User: My target is a DUF306 domain-containing protein from Leadbetterella byssophila: MLVVLLSSCADLKEETQYNGALSGGEFEISSLLRNKWRLEAYETGPVSKSVLIEFRPQKNLQGNYILSGISAVNFFEAGFHVGKENALQIAQLSVTEIAGMKAEMEFEEEYFRRLSEIKAYFFRNSRLVLTDLKGHEMIFRPEK

My starting minibinder is: NPPVPRFRVTEKMTPEEIEAVRAHLAQMLDLSEAEQAEVVRILRAGDLDALFEFVYRAFFRPRQ

Folding the sequences together gives this model.
């Protein structure tokens, strides 16, 4: 695979990684695990409610890694898996049902809708950005 | 898309509701048996402030 460098195959080098090393699609997650993360903003601007998340290396019964979180008033868990080109899928979202003020519940409704639609992740200025690839972003800063 | 499962949390919960929340938090936070017993006591007491303190403390404990 290293000799492929001479074939001007930057895309092919990435495809070769897929072809040779990662049969079945296991991909590195360590960058997500590096920090707990605090929601800072959407593409529309800063958020006013607290959300904390943590990506964990343990797998659930369905074989997905575990995403845990504390939203404005509720606690939640989901499965996640990653794929090529920083694909990120969120699955099996489950949430406690603790009653909050109307603004908190409306915030959480939007938050969970956005989270369920995420398709990819990337890093920008030490921030974690989750995106649906349609221009919507959830921007998280490192927390500890 | 299918409905998101919800786990009712109030100051008065049935044993079945308490068990569902215990299982959810145990997986979410990778709780030990001792921690699970503690959160069940908190849920039985209906002490929501203690529950939030417990969850934040467990969430920020060292990853390794």
């Amino acid at each position: 695979m290293l000799v492929v460098l001479l074939s001007s195959c930057a895309d092919l080098k990435e495809e070769t990684q897929y072809n040779g090393a990662l049969s079945g699609g296991e991909f590195e997650i360590s960058s997500l695990l590096r920090n707990k993360w605090r929601l800072e903003a959407y593409e529309t601007g800063p958020v006013s409610k607290s959300v904390l998340i943590e990506f964990r290396p343990q797998k659930n019964l369905q074989g997905n890694y575990i995403l845990s979180g504390i939203s404005a008033v509720n606690f939640f868990e989901a499965g996640f898996h990653v794929g090529k080109e920083n694909a990120l899928q969120i699955a099996q979202l489950s949430v406690t049902e603790i009653a909050g003020m109307k603004a908190e519940m409306e915030f959480e409704e939007e938050y969970f809708r956005r989270l369920s639609e995420i398709k990819a992740y990337f890093f920008r200025n030490s921030r974690l950005v989750l995106t649906d690839l349609k221009g919507h972003e959830m921007i998280f800063r490192p927390e500890k | 898309n299918p409905p998101v499962p919800r786990f009712r949390v109030t100051e008065k919960m049935t044993p079945e509701e308490i068990e569902a929340v215990r299982a959810h938090l145990a997986q979410m936070l990778d709780l030990s048996e001792a921690e699970q017993a503690e959160v069940v006591r908190i849920l039985r007491a209906g002490d929501l402030d203690a529950l939030f303190e417990f969850v934040y403390r467990a969430f920020f404990r060292p990853r390794q």

Where does it sit?

Model: Binder strand 1 pairs with the target strand around Val95 and Glu97. Helix 1 lies over target Phe75 to Glu77, and helix 3 covers Leu52, Ile70 and Phe75. All structures and binding outcomes here are computed, not measured.

User: The first step is Gln27→Arg in helix 1 with Phe52→His in helix 3. Is predicted binding stronger or weaker?

Model: Much stronger, so this becomes the running best. Arg27 turns a hydrogen bond with target Glu77 into a salt bridge, and its backbone bonds to Arg56. His52 keeps phenylalanine's contact with target Phe75 and Ile98 while adding a hydrogen bond to Val73's backbone. This step cannot divide the credit.

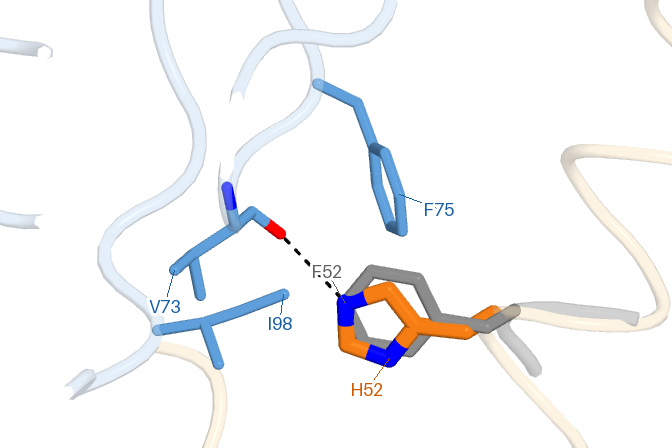
Phe52→His beside target Val73, Phe75 and Ile98, with the old side chain gray, the new orange and the target blue. These views use one predicted model apiece and draw its polar contacts as dashes; a bond that most other predictions lack is treated as absent in the text.

User: Are Arg8→Ala in strand 1, with Val55→Asp and Phe59→Val in helix 3, predicted to strengthen or weaken binding?

Model: To weaken it greatly. Position 8 stays peripheral, but Asp55 gives up target Ile70 and Phe75, Val59 loses the ring's broad contact around Leu52 and Ile70, and the binder shifts. Adding charge and removing bulk at a greasy surface probably both hurt.

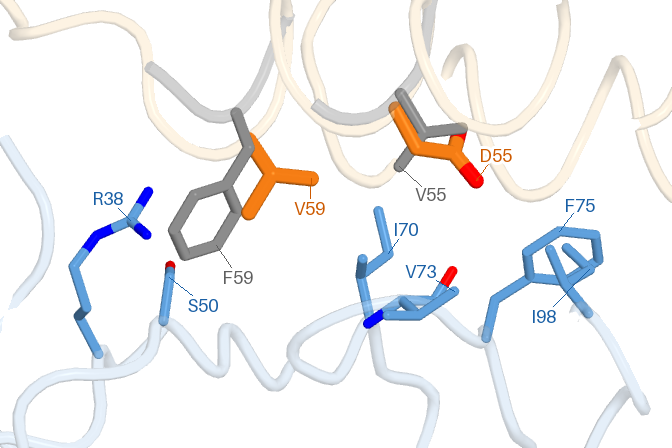
Phe59→Val and Val55→Asp near target Arg38, Ile70 and Phe75, with the old binder overlaid on the new pose.

User: Would ordering Arg6→Leu and Arg8→Ile in strand 1, plus Phe60→Lys in helix 3, give me a better binder?

Model: No, a worse one is predicted. The strand pairing rearranges, Leu6 moves from target Glu97 toward Phe75 and its neighbors, and Ile8 has no lasting contact. Lys60 forms a salt bridge with target Glu143 but sits near positive Arg38. Any of these mutations could be responsible.

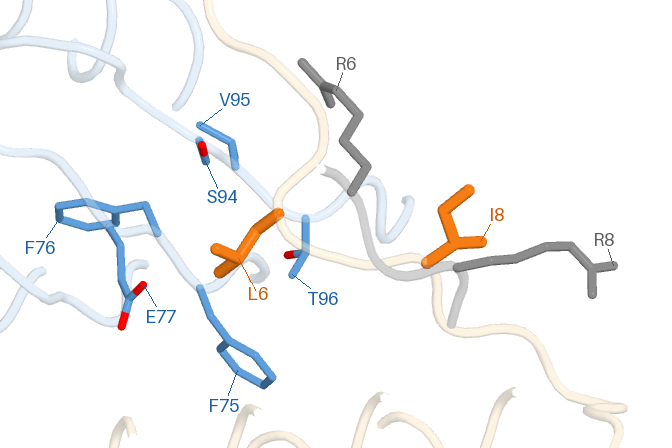
Arg6→Leu and Arg8→Ile near target Phe75 and Val95, with the old binder overlaid on the new pose.

User: For Leu29→Val in helix 1, which word fits the prediction: stronger or weaker?

Model: Weaker, by a lot. Both side chains only graze the target, though binder Met28 loses a backbone bond to Glu77 and Val55 loses Ile70. The small contact changes hardly explain this; leucine may support the binder's fold.

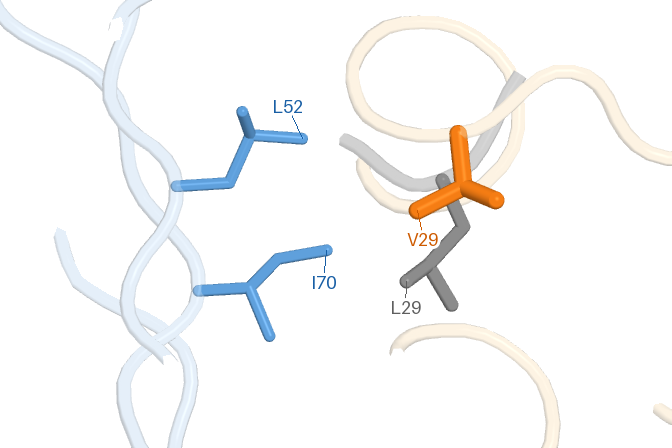
Leu29→Val near target Leu52 and Ile70, with the old binder overlaid on the new pose.

User: Should Arg8→Leu, Leu25→Gly and His52→Phe strengthen or weaken modelled binding?

Model: Weaken it sharply, leaving no reliable placement. Leu25, in helix 1, and His52 both meet target Phe75 in the running best. Glycine may destabilize the helix, and phenylalanine cannot make histidine's hydrogen bond, but neither effect is isolated.

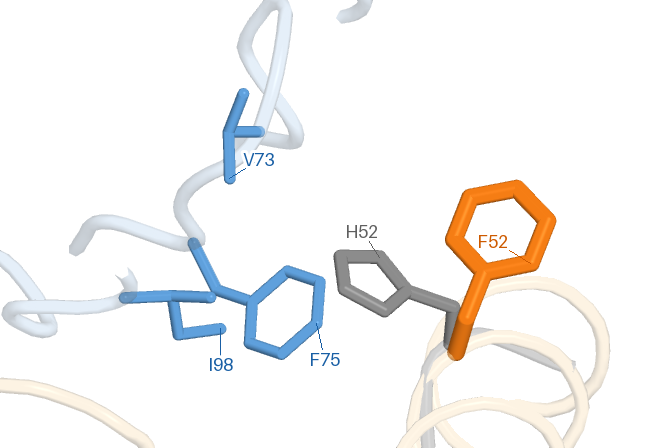
His52→Phe near target Val73, Phe75 and Ile98, with the variant overlaid on the earlier pose.

User: Would Arg63→Ala, in the tail, get me a better binder?

Model: No, an equivalent one by prediction, so Arg63 stays. Alanine drops both a salt bridge with target Glu54 and a like-charge approach to Arg56, which may cancel out.

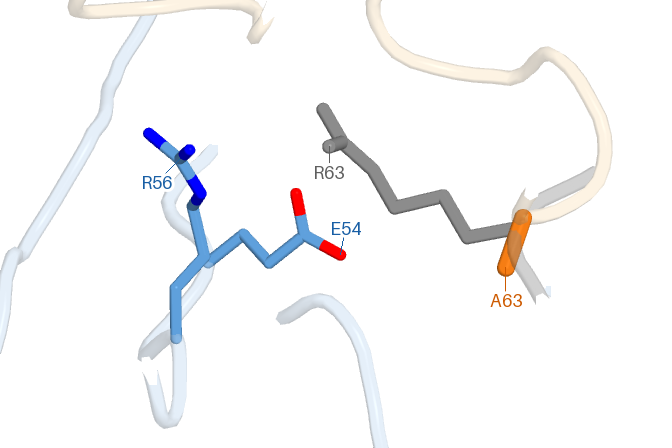
Arg63→Ala near target Glu54 and Arg56.

User: Is computed binding stronger or weaker with Tyr56→Glu in helix 3?

Model: Weaker. Tyrosine rests against target Leu52 and Ile70, whereas glutamate just brushes Ile70. A charged group seems a poor cover for these hydrophobic residues.

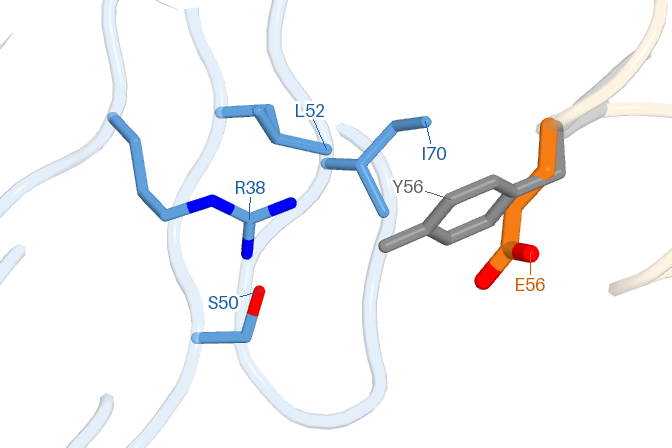
Tyr56→Glu beside target Leu52 and Ile70.

User: Are Pro2→Ser near the N-terminus, with Pro5→Gln and Phe7→Tyr in strand 1, expected to strengthen or weaken binding?

Model: To strengthen it, and all three join the running best. Position 2 stays free, and Tyr7 keeps the backbone bonds to target Val95 and Glu97. Gln5 adds one to Leu93. Unlike proline it has a backbone NH, a plausible but unisolated source of the gain.

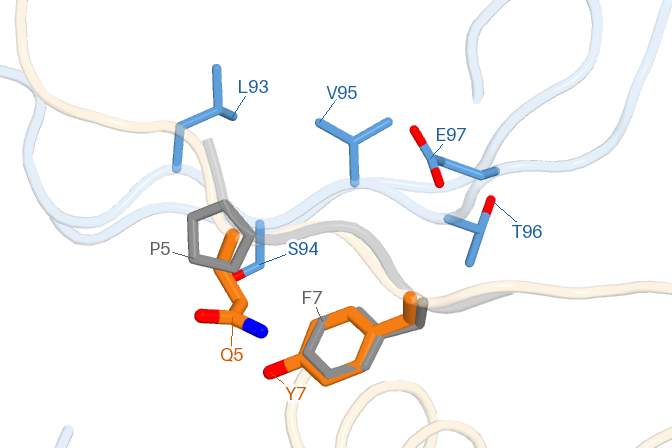
Phe7→Tyr and Pro5→Gln along target Leu93 to Glu97.

User: Would ordering Arg63→Trp improve on that?

Model: No, the prediction is about level. Tryptophan trades the salt bridge with target Glu54 for glancing contact with Arg56 and Gln58. As with alanine, the tail seems tolerant.

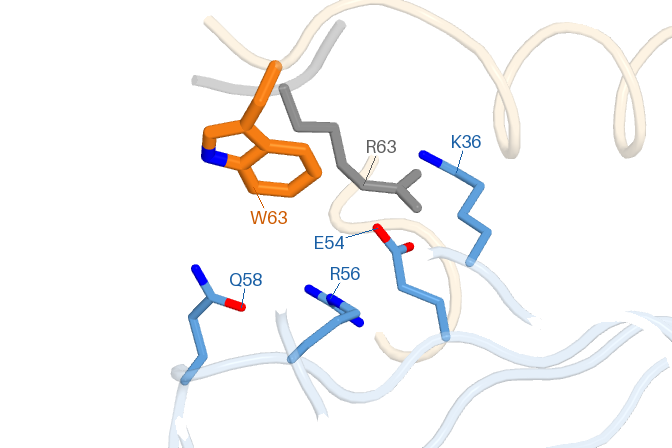
Arg63→Trp near target Glu54, Arg56 and Gln58.

User: Stronger or weaker for Leu48→Ile in helix 3?

Model: Neither; predicted binding is about equal. These similar side chains both just skim target Ile98.

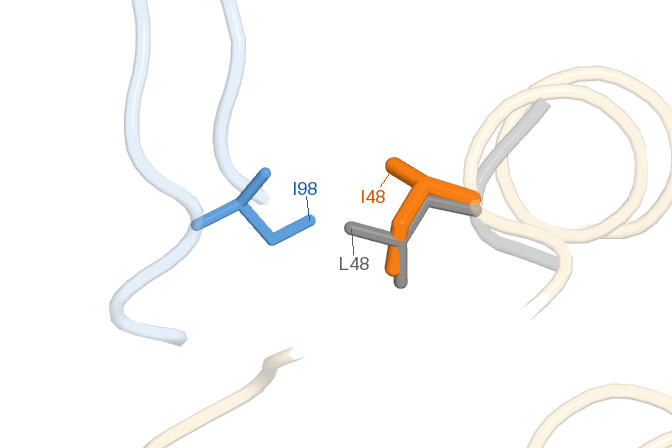
Leu48→Ile near target Ile98.

User: Do Gln5→Trp, Arg27→Leu and Tyr56→Phe strengthen or weaken predicted binding?

Model: They weaken it. Trp5 preserves the strand pairing. Leu27 replaces the salt bridge to target Glu77 with nonpolar contact there and at Ile66, while Phe56 meets Leu52 instead of Ile70. The lost polar partner may matter, but the blame remains unassigned.

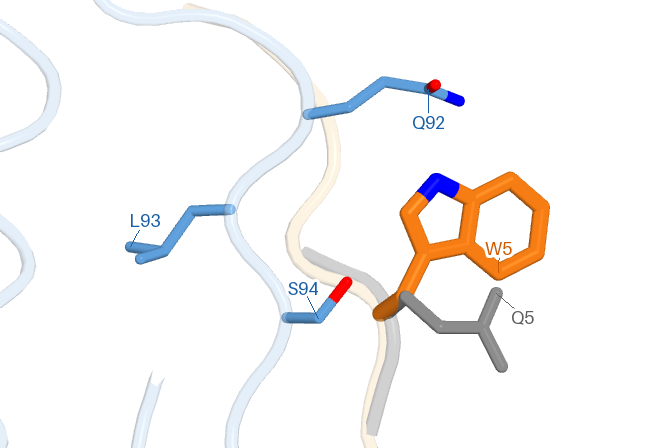
Gln5→Trp beside target Gln92, Leu93 and Ser94.

User: Would His24→Phe in helix 1 give me a better binder?

Model: Yes, a better one is predicted, and it becomes the running best. Phenylalanine retains target Phe76, Glu77 and Ser94 and also reaches Phe75 and Thr96. The larger, greasier ring probably covers this patch more fully.

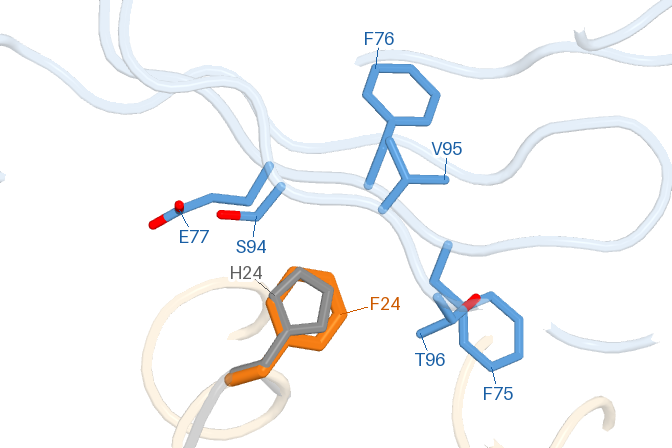
His24→Phe against target Phe75, Phe76, Glu77, Ser94 and Thr96.

User: With Leu51→Arg in helix 3, is modelled binding stronger or weaker?

Model: Weaker. Arginine keeps target Phe75 and adds Ile98, but brings charge to a hydrophobic patch, which likely costs more than the extra contact earns. Binder Arg6 also loses its salt bridge with Glu97.

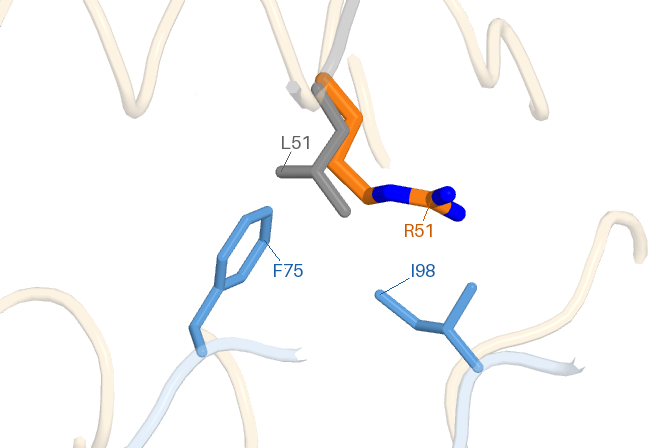
Leu51→Arg beside target Phe75 and Ile98.

User: Is Asp30→Arg, in the loop after helix 1, predicted to strengthen or weaken binding?

Model: Neither; it stays about the same. Aspartate hardly reaches target Arg56. Arginine makes fuller contact but carries the same charge, perhaps offsetting any benefit.

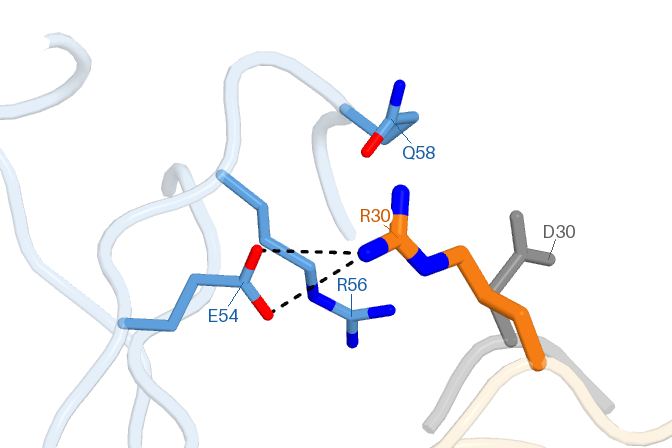
Asp30→Arg near target Glu54, Arg56 and Gln58.

User: Would ordering Gln5→Trp, Phe24→Thr and Phe59→Ser give me something better?

Model: No, something far worse by prediction, with no trustworthy pose. Small polar residues replace the rings covering target Phe75 and the Leu52–Ile70 patch. That seems likelier to hurt than Trp5, which preserves strand pairing in the earlier variant.

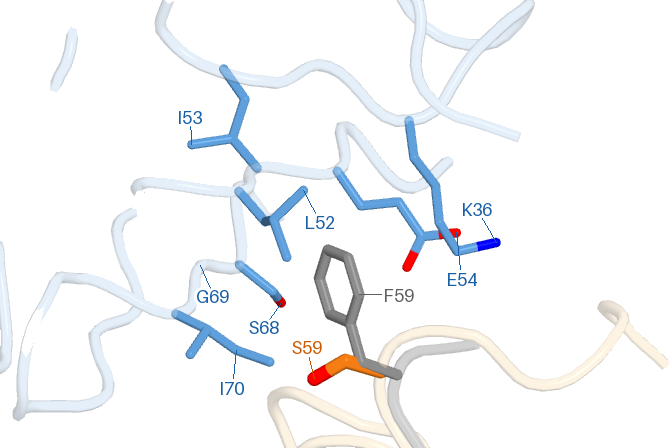
Phe59→Ser near target Lys36, Leu52 and Ile70, with the variant overlaid on the earlier pose.

User: Which word fits Tyr56→Trp: stronger or weaker?

Model: Neither, in the prediction. Tryptophan covers target Leu52 and Ile70 as tyrosine does, and binder Phe59 gains Ser68. Given glutamate's result, an aromatic surface appears to suit this position.

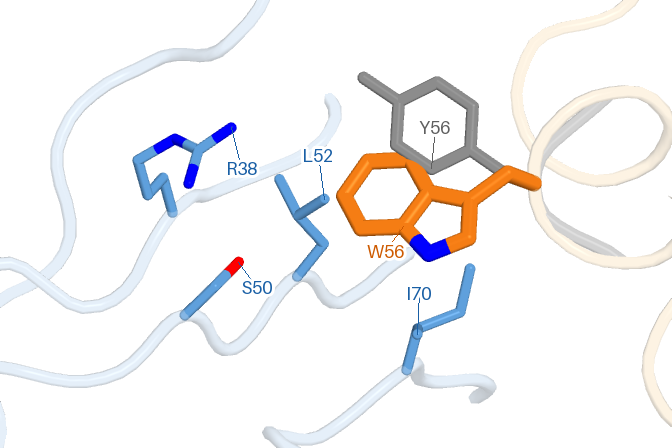
Tyr56→Trp beside target Leu52 and Ile70.

User: Should Asp30→Gly strengthen or weaken computed binding?

Model: Neither; it holds steady. Contact with target Arg56 remains marginal, so this side chain seems dispensable.

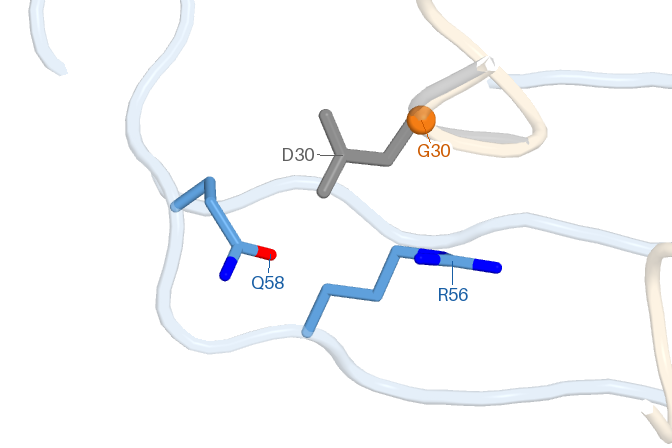
Asp30→Gly near target Arg56 and Gln58.

User: Would Arg27→Gln together with Asp30→Gly give me a better binder?

Model: No, predictions make it equivalent. Gln27 hydrogen-bonds to target Glu77 in place of the salt bridge, and binder Met28 regains a backbone bond there. Since Gly30 alone is neutral, glutamine seems to serve as well as arginine, suggesting that His52 drives the first step's gain.

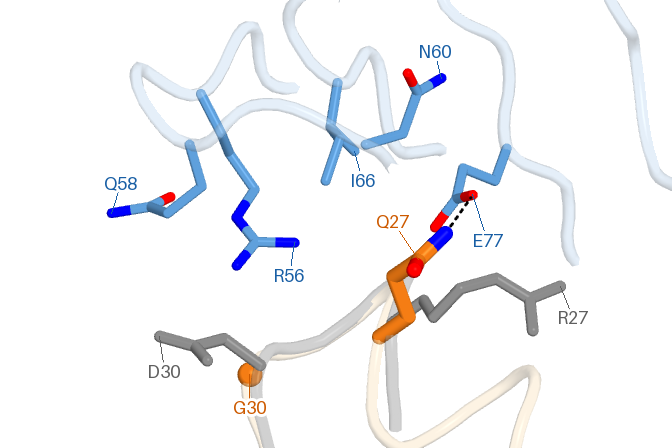
Arg27→Gln and Asp30→Gly near target Arg56 and Glu77.

User: For Gln5→Glu with Val9→Ile, just past strand 1, is predicted binding stronger or weaker?

Model: About equal. Glu5 keeps the backbone bonds to target Leu93 and Val95. Ile9 keeps valine's bond to Glu97 and contact with Thr96 and Ile98, while binder Tyr7 gains Thr96. Pairing through the backbone probably explains the tolerance.

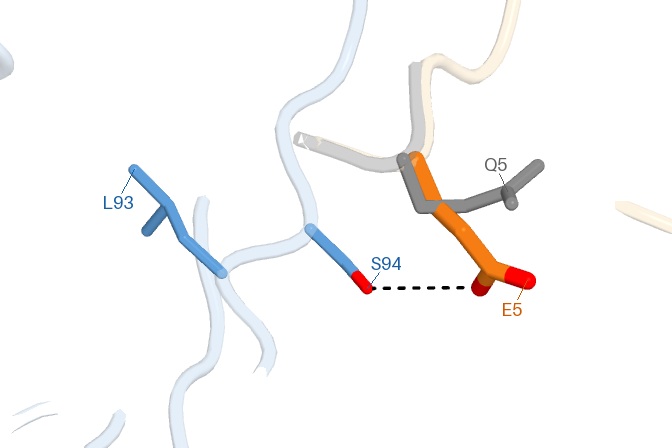
Gln5→Glu beside target Leu93 and Ser94.

User: Which design comes out best overall?

Model: The one carrying Pro2→Ser, Pro5→Gln, Phe7→Tyr, His24→Phe, Gln27→Arg and Phe52→His: NSPVQRYRVTEKMTPEEIEAVRAFLARMLDLSEAEQAEVVRILRAGDLDALHEFVYRAFFRPRQ

Its interface is modelled confidently, and it is predicted to bind far better than the start.

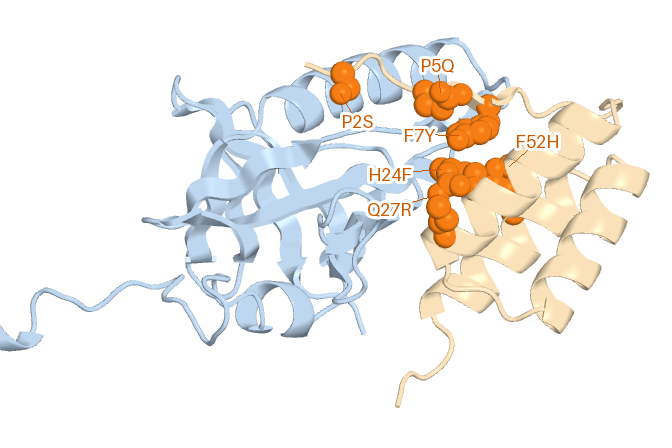
The final complex, with the target pale blue, the binder pale orange and mutated side chains as orange spheres.

User: What does this target want from a binder?

Model: The predictions favor backbone pairing with target Leu93, Val95 and Glu97 through binder positions 5, 7 and 9, probably without proline at 5. Around target Phe75, they favor Phe24, hydrophobic residues at 25, 28, 51 and 55, and His52 bonding to Val73's backbone. Target Leu52 and Ile70 suit aromatic rings at binder positions 56 and 59, with Phe60 alongside, and Glu77 accepts arginine or glutamine at 27.

Binder positions 30 and 63 look permissive. The predictions argue against placing charge on the hydrophobic patches, shortening Leu29 to valine and, less certainly because those mutations come in groups, shrinking Phe24, Leu25 or Phe59.